# Nanobody replacements against a RelE/StbE family toxin

The target is a type II toxin-antitoxin system mRNA interferase toxin of the RelE/StbE family, from Desulfuromonadia.

Target sequence: MAWKVEISNIAERQIRKLDRPIQKRILDWLDDRIDGCKDPRHFGEPLKGDRAGLWRYRIGPYRILCELQDGRLVVLALNVGHRREIYSRKIKK

Starting nanobody, numbered sequentially along the chain: EVQLVESGGGLVQAGGSLGLSCSASGLTISSYSMGWYRQAPGKQREFVARITKGGVTDYADTVKGRFTISRDNAKNTVYLQMNSLKPEDTAVYYCSSHKISSPDYWGQGTLVTVSS

Computed backbone of the complex, before any changes:
Amino acid sequence: MAWKVEISNIAERQIRKLDRPIQKRILDWLDDRIDGCKDPRHFGEPLKGDRAGLWRYRIGPYRILCELQDGRLVVLALNVGHRREIYSRKIKK
Amino acid sequence: EVQLVESGGGLVQAGGSLGLSCSASGLTISSYSMGWYRQAPGKQREFVARITKGGVTDYADTVKGRFTISRDNAKNTVYLQMNSLKPEDTAVYYCSSHKISSPDYWGQGTLVTVSS
């Protein structure tokens, strides 16, 4: 069963604020590794604490926080940001 | 200009077989997930089969075991082999492409008619 990447409105706006080369790097990484994959949990790690239930991917200094929706086979990107900013902000679920 | 062109549709007797092809131009399918959808008269378009760029396939329950999707990246072509055809398989079959950084593309469709 193949999983599909969806990007939330918030994550889309966060991506669009990045320099164009960085936007491409993030979207290509998702396209190459996650979109169409058999197991999206293979590439990242689960979050704990007040972010329990979310999944994180690392792309250089950037992080993608996702919800893995097993019933729909969807990886929903919720937030995208630099690792420094993601530690200083509340994560939206 | 991106074009997806389906071919191979036609009239076939129930229980028979038919192979569809989808030739792409203006895009390189090796970077895309490719799929087949169908639309019977008066009905909404429905998913038939999908093959990812890594070769993972997925099928609608109504066609599992009878239909096989495949891709030939060197020929820039996607195929749908349809076996054990039934009258309910009658529809216009559409080829599609998907990549998260690009718009989805659709072909014009090829008609498959299965007579009883």
């Amino acid at each position: 069963m193949a999983w599909k990447v969806e990007i939330s409105n918030i994550a889309e706006r966060q991506i669009r604020k990045l320099d164009r080369p960085i936007q491409k790097r993030i979207l290509d990484w998702l396209d190459d590794r996650i979109d169409g994959c058999k197991d999206p949990r293979h590439f990242g790690e689960p979050l704990k604490g007040d972010r329990a239930g979310l999944w994180r991917y690392r792309i250089g200094p950037y992080r993608i926080l996702c919800e893995l929706q097993d019933g729909r086979l969807v990886v929903l990107a919720l937030n995208v940001g630099h690792r420094r900013e993601i530690y200083s902000r509340k994560i939206k679920k | 200009e991106v074009q997806l062109v389906e071919s191979g549709g036609g009239l076939v007797q129930a229980g028979g077989s038919l192979g569809l092809s989808c030739s792409a131009s203006g895009l390189t399918i090796s970077s895309y997930s490719m799929g087949w959808y169908r639309q019977a008269p008066g009905k909404q378009r429905e998913f038939v089969a999908r093959i990812t760029k890594g070769g993972v396939t997925d099928y609608a329950d109504t066609v599992k075991g009878r239909f096989t999707i495949s891709r030939d990246n060197a020929k820039n072509t996607v195929y749908l082999q349809m076996n054990s055809l039934k009258p309910e398989d009658t529809a216009v079959y559409y080829c599609s492409s998907h990549k998260i950084s690009s718009p989805d593309y659709w072909g014009q469709g090829t008609l498959v008619t299965v007579s009883s």

All structures here were computed, and the binding outcomes come from scoring their interfaces rather than from measurement.

## K53V

Replacing the nanobody's K53, in CDR2, with valine was predicted to diminish binding relative to the starting design. This traded a long, positive side chain for a short, branched, nonpolar one. Neither sequence could be placed reliably on the target, so there were no trustworthy contacts to explain the difference.

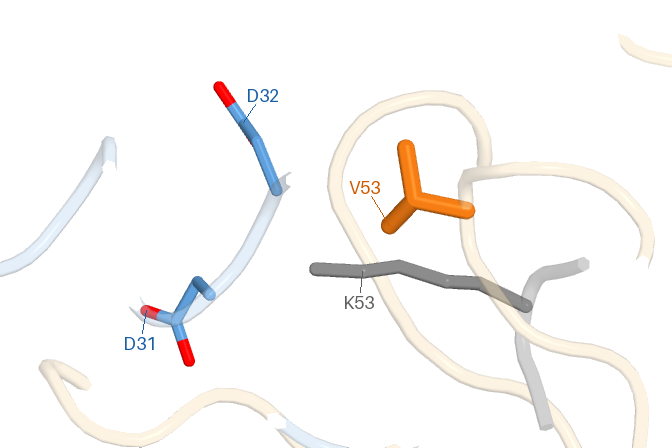
K53V near target D31 and D32, with the old side chain gray, the new one orange and target residues blue, as in all close-ups. These views use one predicted model apiece and draw its polar contacts as dashes; some don't hold up in repeat predictions, and the text doesn't count them.

## K99V

The K99V mutant, in CDR3, ranked worse than the starting design. It also removed a positive charge, but the binding mode was again uncertain before and after, and no particular interaction could be blamed. The starting sequence remained the best design so far.

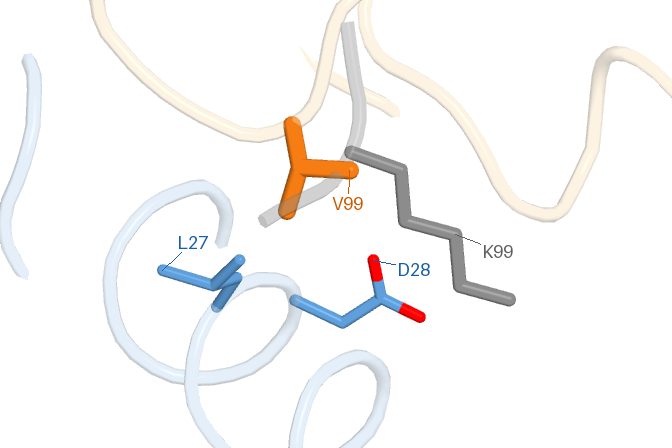
K99V near target L27 and D28, with the two designs superimposed.

## G54Q

G54Q, in CDR2, was predicted to improve binding, and it was carried forward. The model now settled on a definite pose, in which Q54 hydrogen-bonded to the backbone of target D35 and rested against G36, in the loop following a helix. Glycine has no side chain to offer, whereas glutamine's amide can reach exposed backbone groups. That probably helped anchor CDR2.

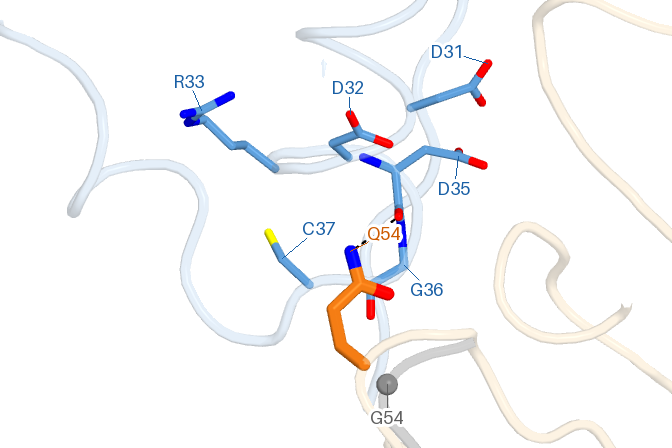
G54Q with target D31, D32, R33, D35, G36 and C37.

## Q54R

Arginine at position 54 made a poorer predicted binder than the glutamine it replaced. R54 lay against target D32, giving up the D35 backbone bond and the G36 contact, and the pose shifted. Nanobody I100 gained a contact with target I7, but T52 and K53 lost their hydrogen bonds to the backbone of target G36 and D31, respectively, and V56 left target M1.

Although this target surface is acidic, a larger, positive residue apparently fitted here less well than a neutral amide. Q54 stayed.

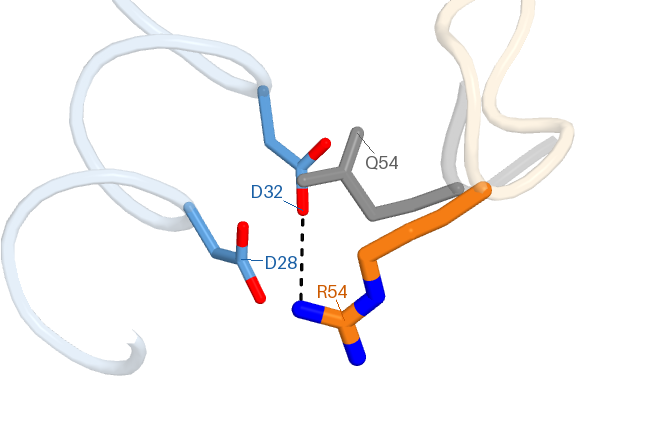
Q54R near target D28 and D32, with the two designs superimposed.

## D58Y

D58Y, further along CDR2, was far inferior by the score to the G54Q design. D58 had hydrogen-bonded to the backbone of target A2, near the N-terminus, while the tyrosine mutant had no dependable pose. A compact carboxylate is a good acceptor for a backbone NH, and a large aromatic side chain probably could not reproduce that geometry.

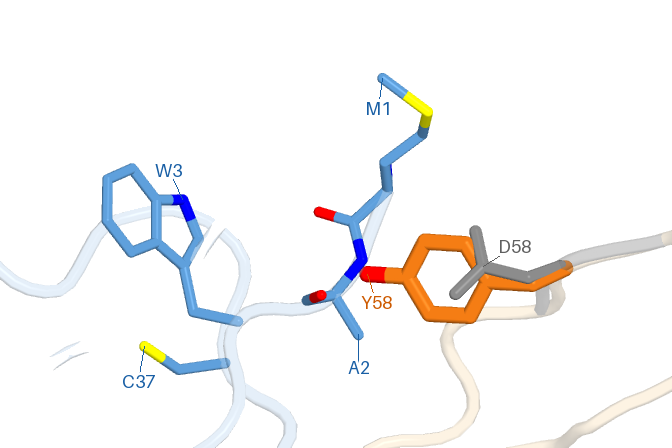
D58Y near target M1, A2, W3 and C37, with the two designs superimposed.

## I100N

The CDR3 replacement I100N was predicted to impair binding severely. I100 had nestled against target V5 on a strand, L30 and D31 on the helix, and D35 just beyond it, with its backbone hydrogen-bonded to D31. With asparagine, the model could no longer position the nanobody with confidence.

The two side chains are not very different in size, so polarity was the likely problem. An amide pays a price for leaving water, and V5 and L30 have no polar side-chain groups to repay it.

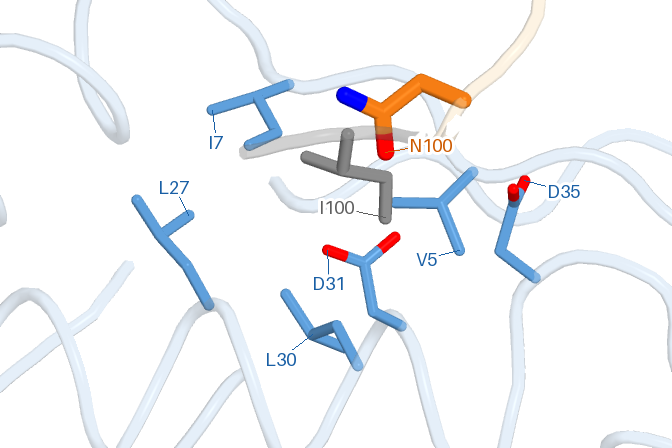
I100N near target V5, I7, L27, L30, D31 and D35, with the two designs superimposed.

## K53G

With glycine in place of K53, the nanobody ranked far worse than the best design so far. K53 had made a hydrogen bond to the backbone of target D31, and the mutant's placement became uncertain. The missing bond was not necessarily the cause, since glycine also frees the backbone and, next to G55 and only a residue away from it, may have made CDR2 too flexible.

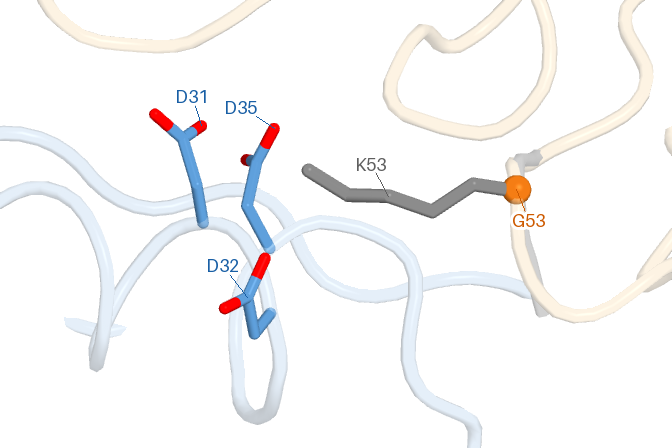
K53G near target D31, D32 and D35, with the two designs superimposed.

## V56D

V56D, also in CDR2, gave a much poorer predicted binder. Valine had sat against target M1, A2 and K38, and the aspartate mutant yielded no reliable binding mode. Aspartate might seem a natural partner for K38, but much of a lysine side chain is hydrocarbon. The site seems to have suited a nonpolar contact better than a charge, so V56 was retained.

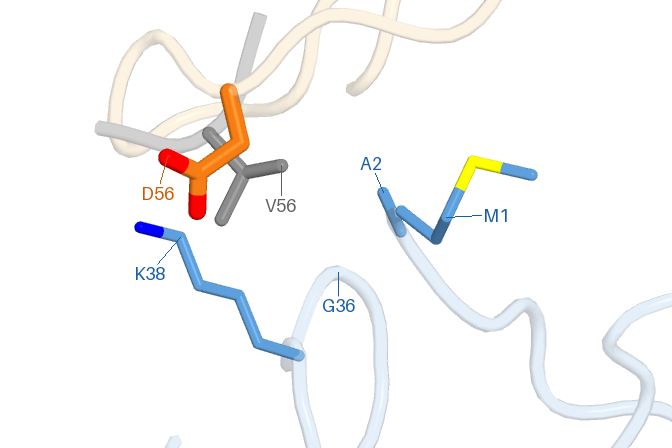
V56D with target M1, A2, G36 and K38.

## K99R

K99R was predicted to boost binding and joined G54Q in the best design so far. Lysine had merely leaned on target D31. Arginine kept that contact and formed salt bridges with D28, D31 and D32, while nanobody K53 gained a hydrogen bond to the backbone of target D35.

These aspartates cluster on the helix. The broad guanidinium group of arginine donates hydrogen bonds in several directions, which probably let it span the cluster in a way that lysine's amino group did not.

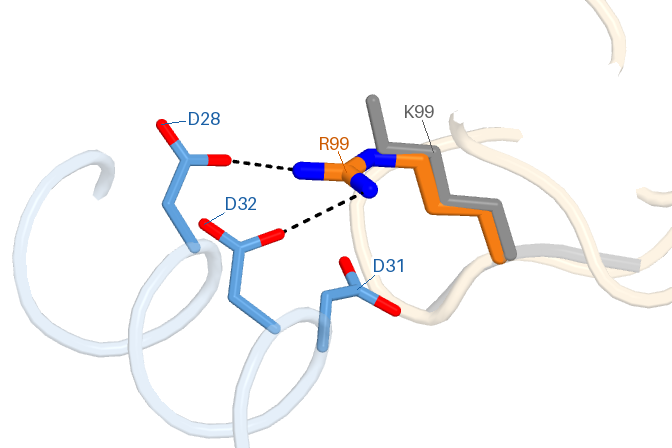
K99R with target D28, D31 and D32.

## T57I

The T57I mutant ranked better than the G54Q/K99R design and was kept. Neither threonine nor isoleucine at this CDR2 position touched the target consistently, but nanobody Q54 gained a hydrogen bond to the backbone of target D32. The benefit was presumably indirect, perhaps a small adjustment in how CDR2 was held, though the contacts did not reveal a mechanism.

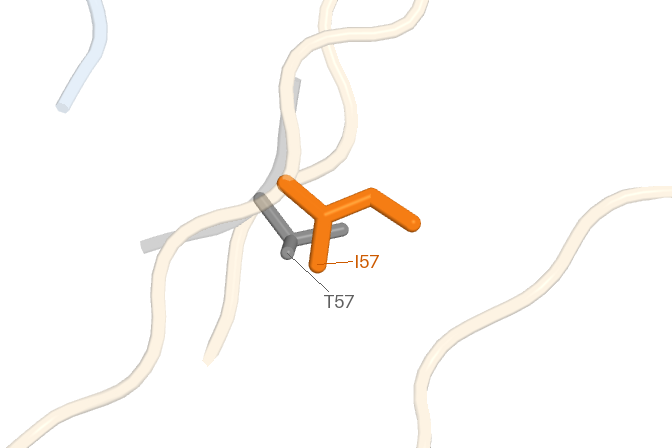
T57I, with no target residue close enough to be drawn.

## S101E

S101E, in CDR3, was predicted to diminish binding sharply compared with G54Q/T57I/K99R. S101 had hydrogen-bonded to target D31 through both its backbone and its side chain. Glutamate lost those bonds and lay against L27 instead. Salt bridges from nanobody K53 to target D35 and from nanobody R99 to target D32 also disappeared.

A small hydroxyl can donate a hydrogen bond to aspartate. A longer, negative side chain would be expected to repel it, which may explain why the disruption spread to neighboring interactions.

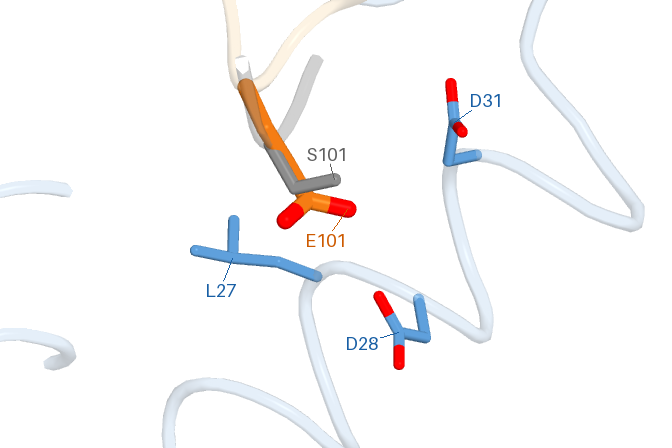
S101E with target L27, D28 and D31.

## K53A

Alanine at position 53 left predicted binding essentially unchanged. In the best design so far, K53 touched target D31 and formed salt bridges with D31 and D35, whereas A53 made no lasting contact. Those salt bridges apparently added little net benefit, as can happen when charged groups are well solvated anyway.

The contrast with K53G fitted a role for backbone flexibility, although glycine had been tried in an earlier background. With no gain from alanine, lysine stayed.

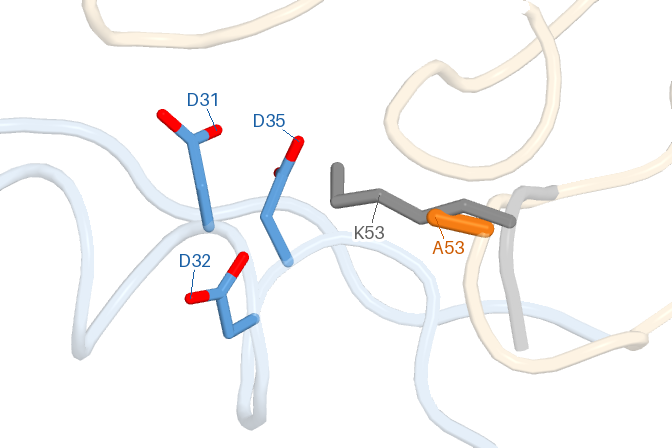
K53A with target D31, D32 and D35.

## K53L

K53L also ranked about level with the best design so far and was not adopted. Leucine only grazed target D31 and D32 and could not form lysine's salt bridges, while nanobody S101 picked up a hydrogen bond to target D28. This again suggested that the charge at position 53 was dispensable in this background, and that added nonpolar bulk found little to grip.

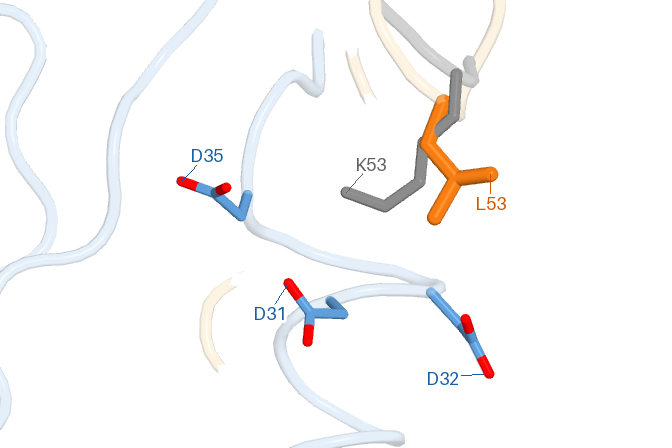
K53L with target D31, D32 and D35.

## K53R

The conservative replacement K53R was inferior by the score. Arginine contacted target D32 and formed a salt bridge there, in place of lysine's interactions with D31 and D35. Losing those was an insufficient explanation, because alanine and leucine had lost the same salt bridges without penalty. R53 may have competed with nanobody R99, which also used D32. K53 was kept.

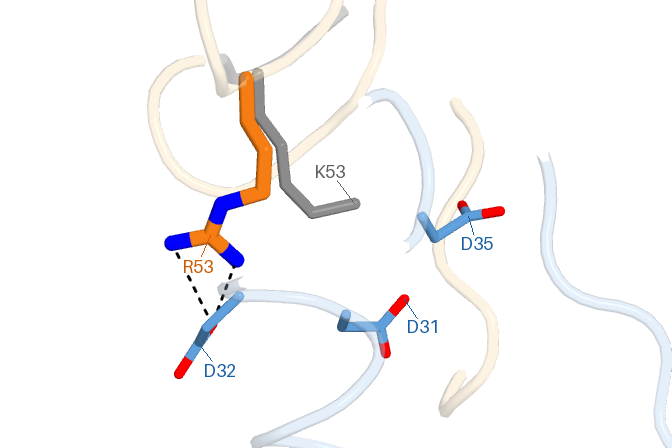
K53R with target D31, D32 and D35.

## R99K

Returning position 99 to lysine was predicted to impair binding. K99 still lay against target D31, but the salt bridges to D28, D31 and D32 were gone. The preference for arginine therefore held with T57I present as well. Since both residues are positive, the shape and reach of the charged group were the likely difference.

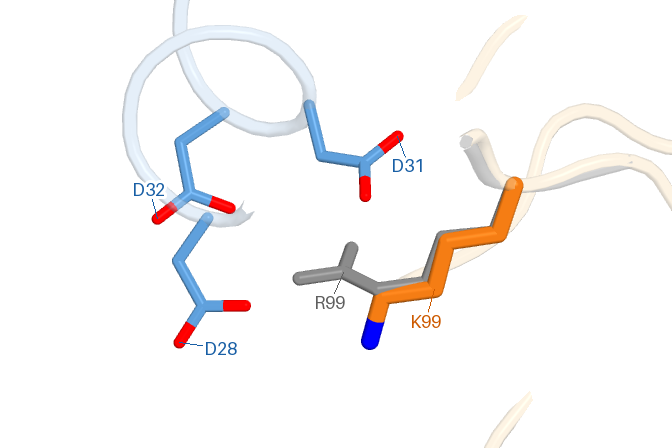
R99K with target D28, D31 and D32.

## H98F

H98F, in CDR3, ranked far below the best design so far. Histidine had hydrogen-bonded to target D35, while phenylalanine lost that bond and contacted target K4 instead. Both side chains are aromatic, but only histidine has ring nitrogens that can donate a hydrogen bond to a carboxylate. The new nonpolar contact was apparently a poor substitute.

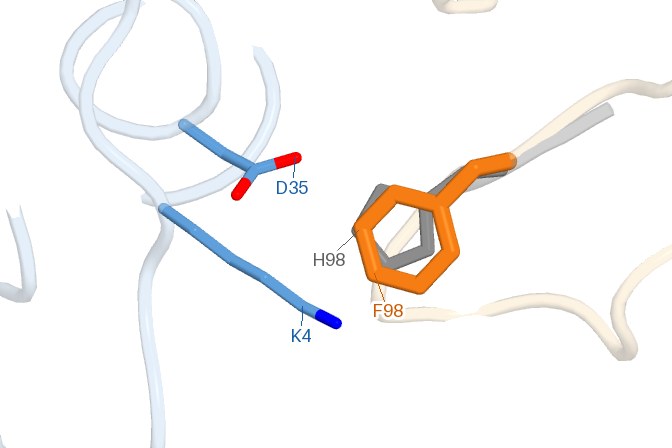
H98F with target K4 and D35.

## D58S

Serine at position 58 made a poorer predicted binder, so aspartate was retained. D58 had touched target M1 and hydrogen-bonded to the backbone of A2, whereas S58 maintained no contact. Serine was probably too short to reach. Together with the bulkier tyrosine, it suggested that this position benefited from aspartate's particular length and hydrogen-bond acceptors.

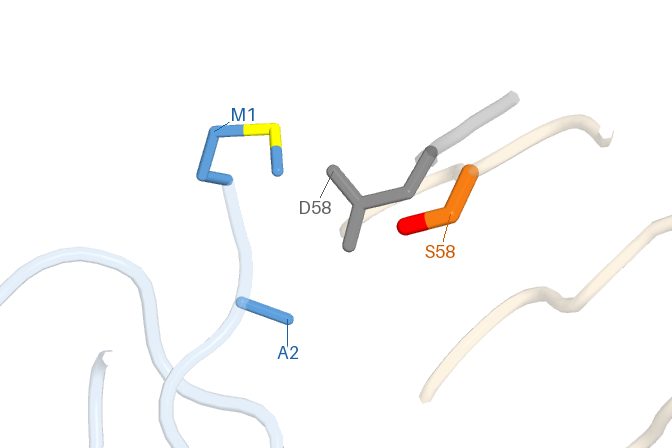
D58S with target M1 and A2.

## The resulting design and what the target favors

The best design overall was G54Q/T57I/K99R. It ranked far better than the starting nanobody, and its predicted interface was of moderate confidence.

Final sequence: EVQLVESGGGLVQAGGSLGLSCSASGLTISSYSMGWYRQAPGKQREFVARITKQGVIDYADTVKGRFTISRDNAKNTVYLQMNSLKPEDTAVYYCSSHRISSPDYWGQGTLVTVSS

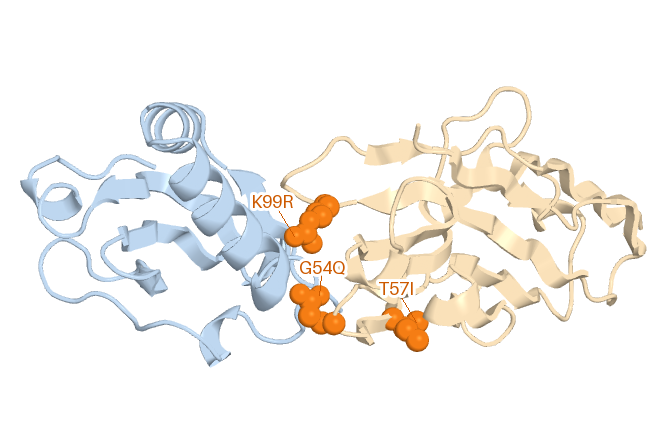
The final complex, with the target pale blue, the nanobody pale orange and side chains that differ from the start shown as orange spheres.

The predictions favored a CDR3 that matched the target's acidic helix and the nonpolar patch beside it. That meant arginine at 99 to span target D28, D31 and D32, and a hydrophobic isoleucine at 100 against V5 and L30. On either side, hydrogen-bond donors were preferred, with H98 facing target D35 and the small S101 facing D31.

In CDR2, the predictions favored a neutral amide at 54, where glutamine ended up bonding to the backbone of target D31, D32 and D35 and lying against G36 and C37. Nanobody T52 also bonded to the G36 backbone, though it was never varied. A nonpolar valine at 56 suited target A2 and K38, and aspartate at 58 suited the N-terminal backbone. Isoleucine at 57 helped without direct contact. Position 53 accepted lysine, alanine or leucine, while arginine fared worse, as did glycine and valine in earlier backgrounds.

The models argued against acidic residues at 56 and 101, a polar residue at 100, and losing the hydrogen-bonding groups that reached the target from 58 and 98. They also gave no support to adding arginine wherever the target is acidic, since it improved predicted binding at 99 but impaired it at 53 and 54.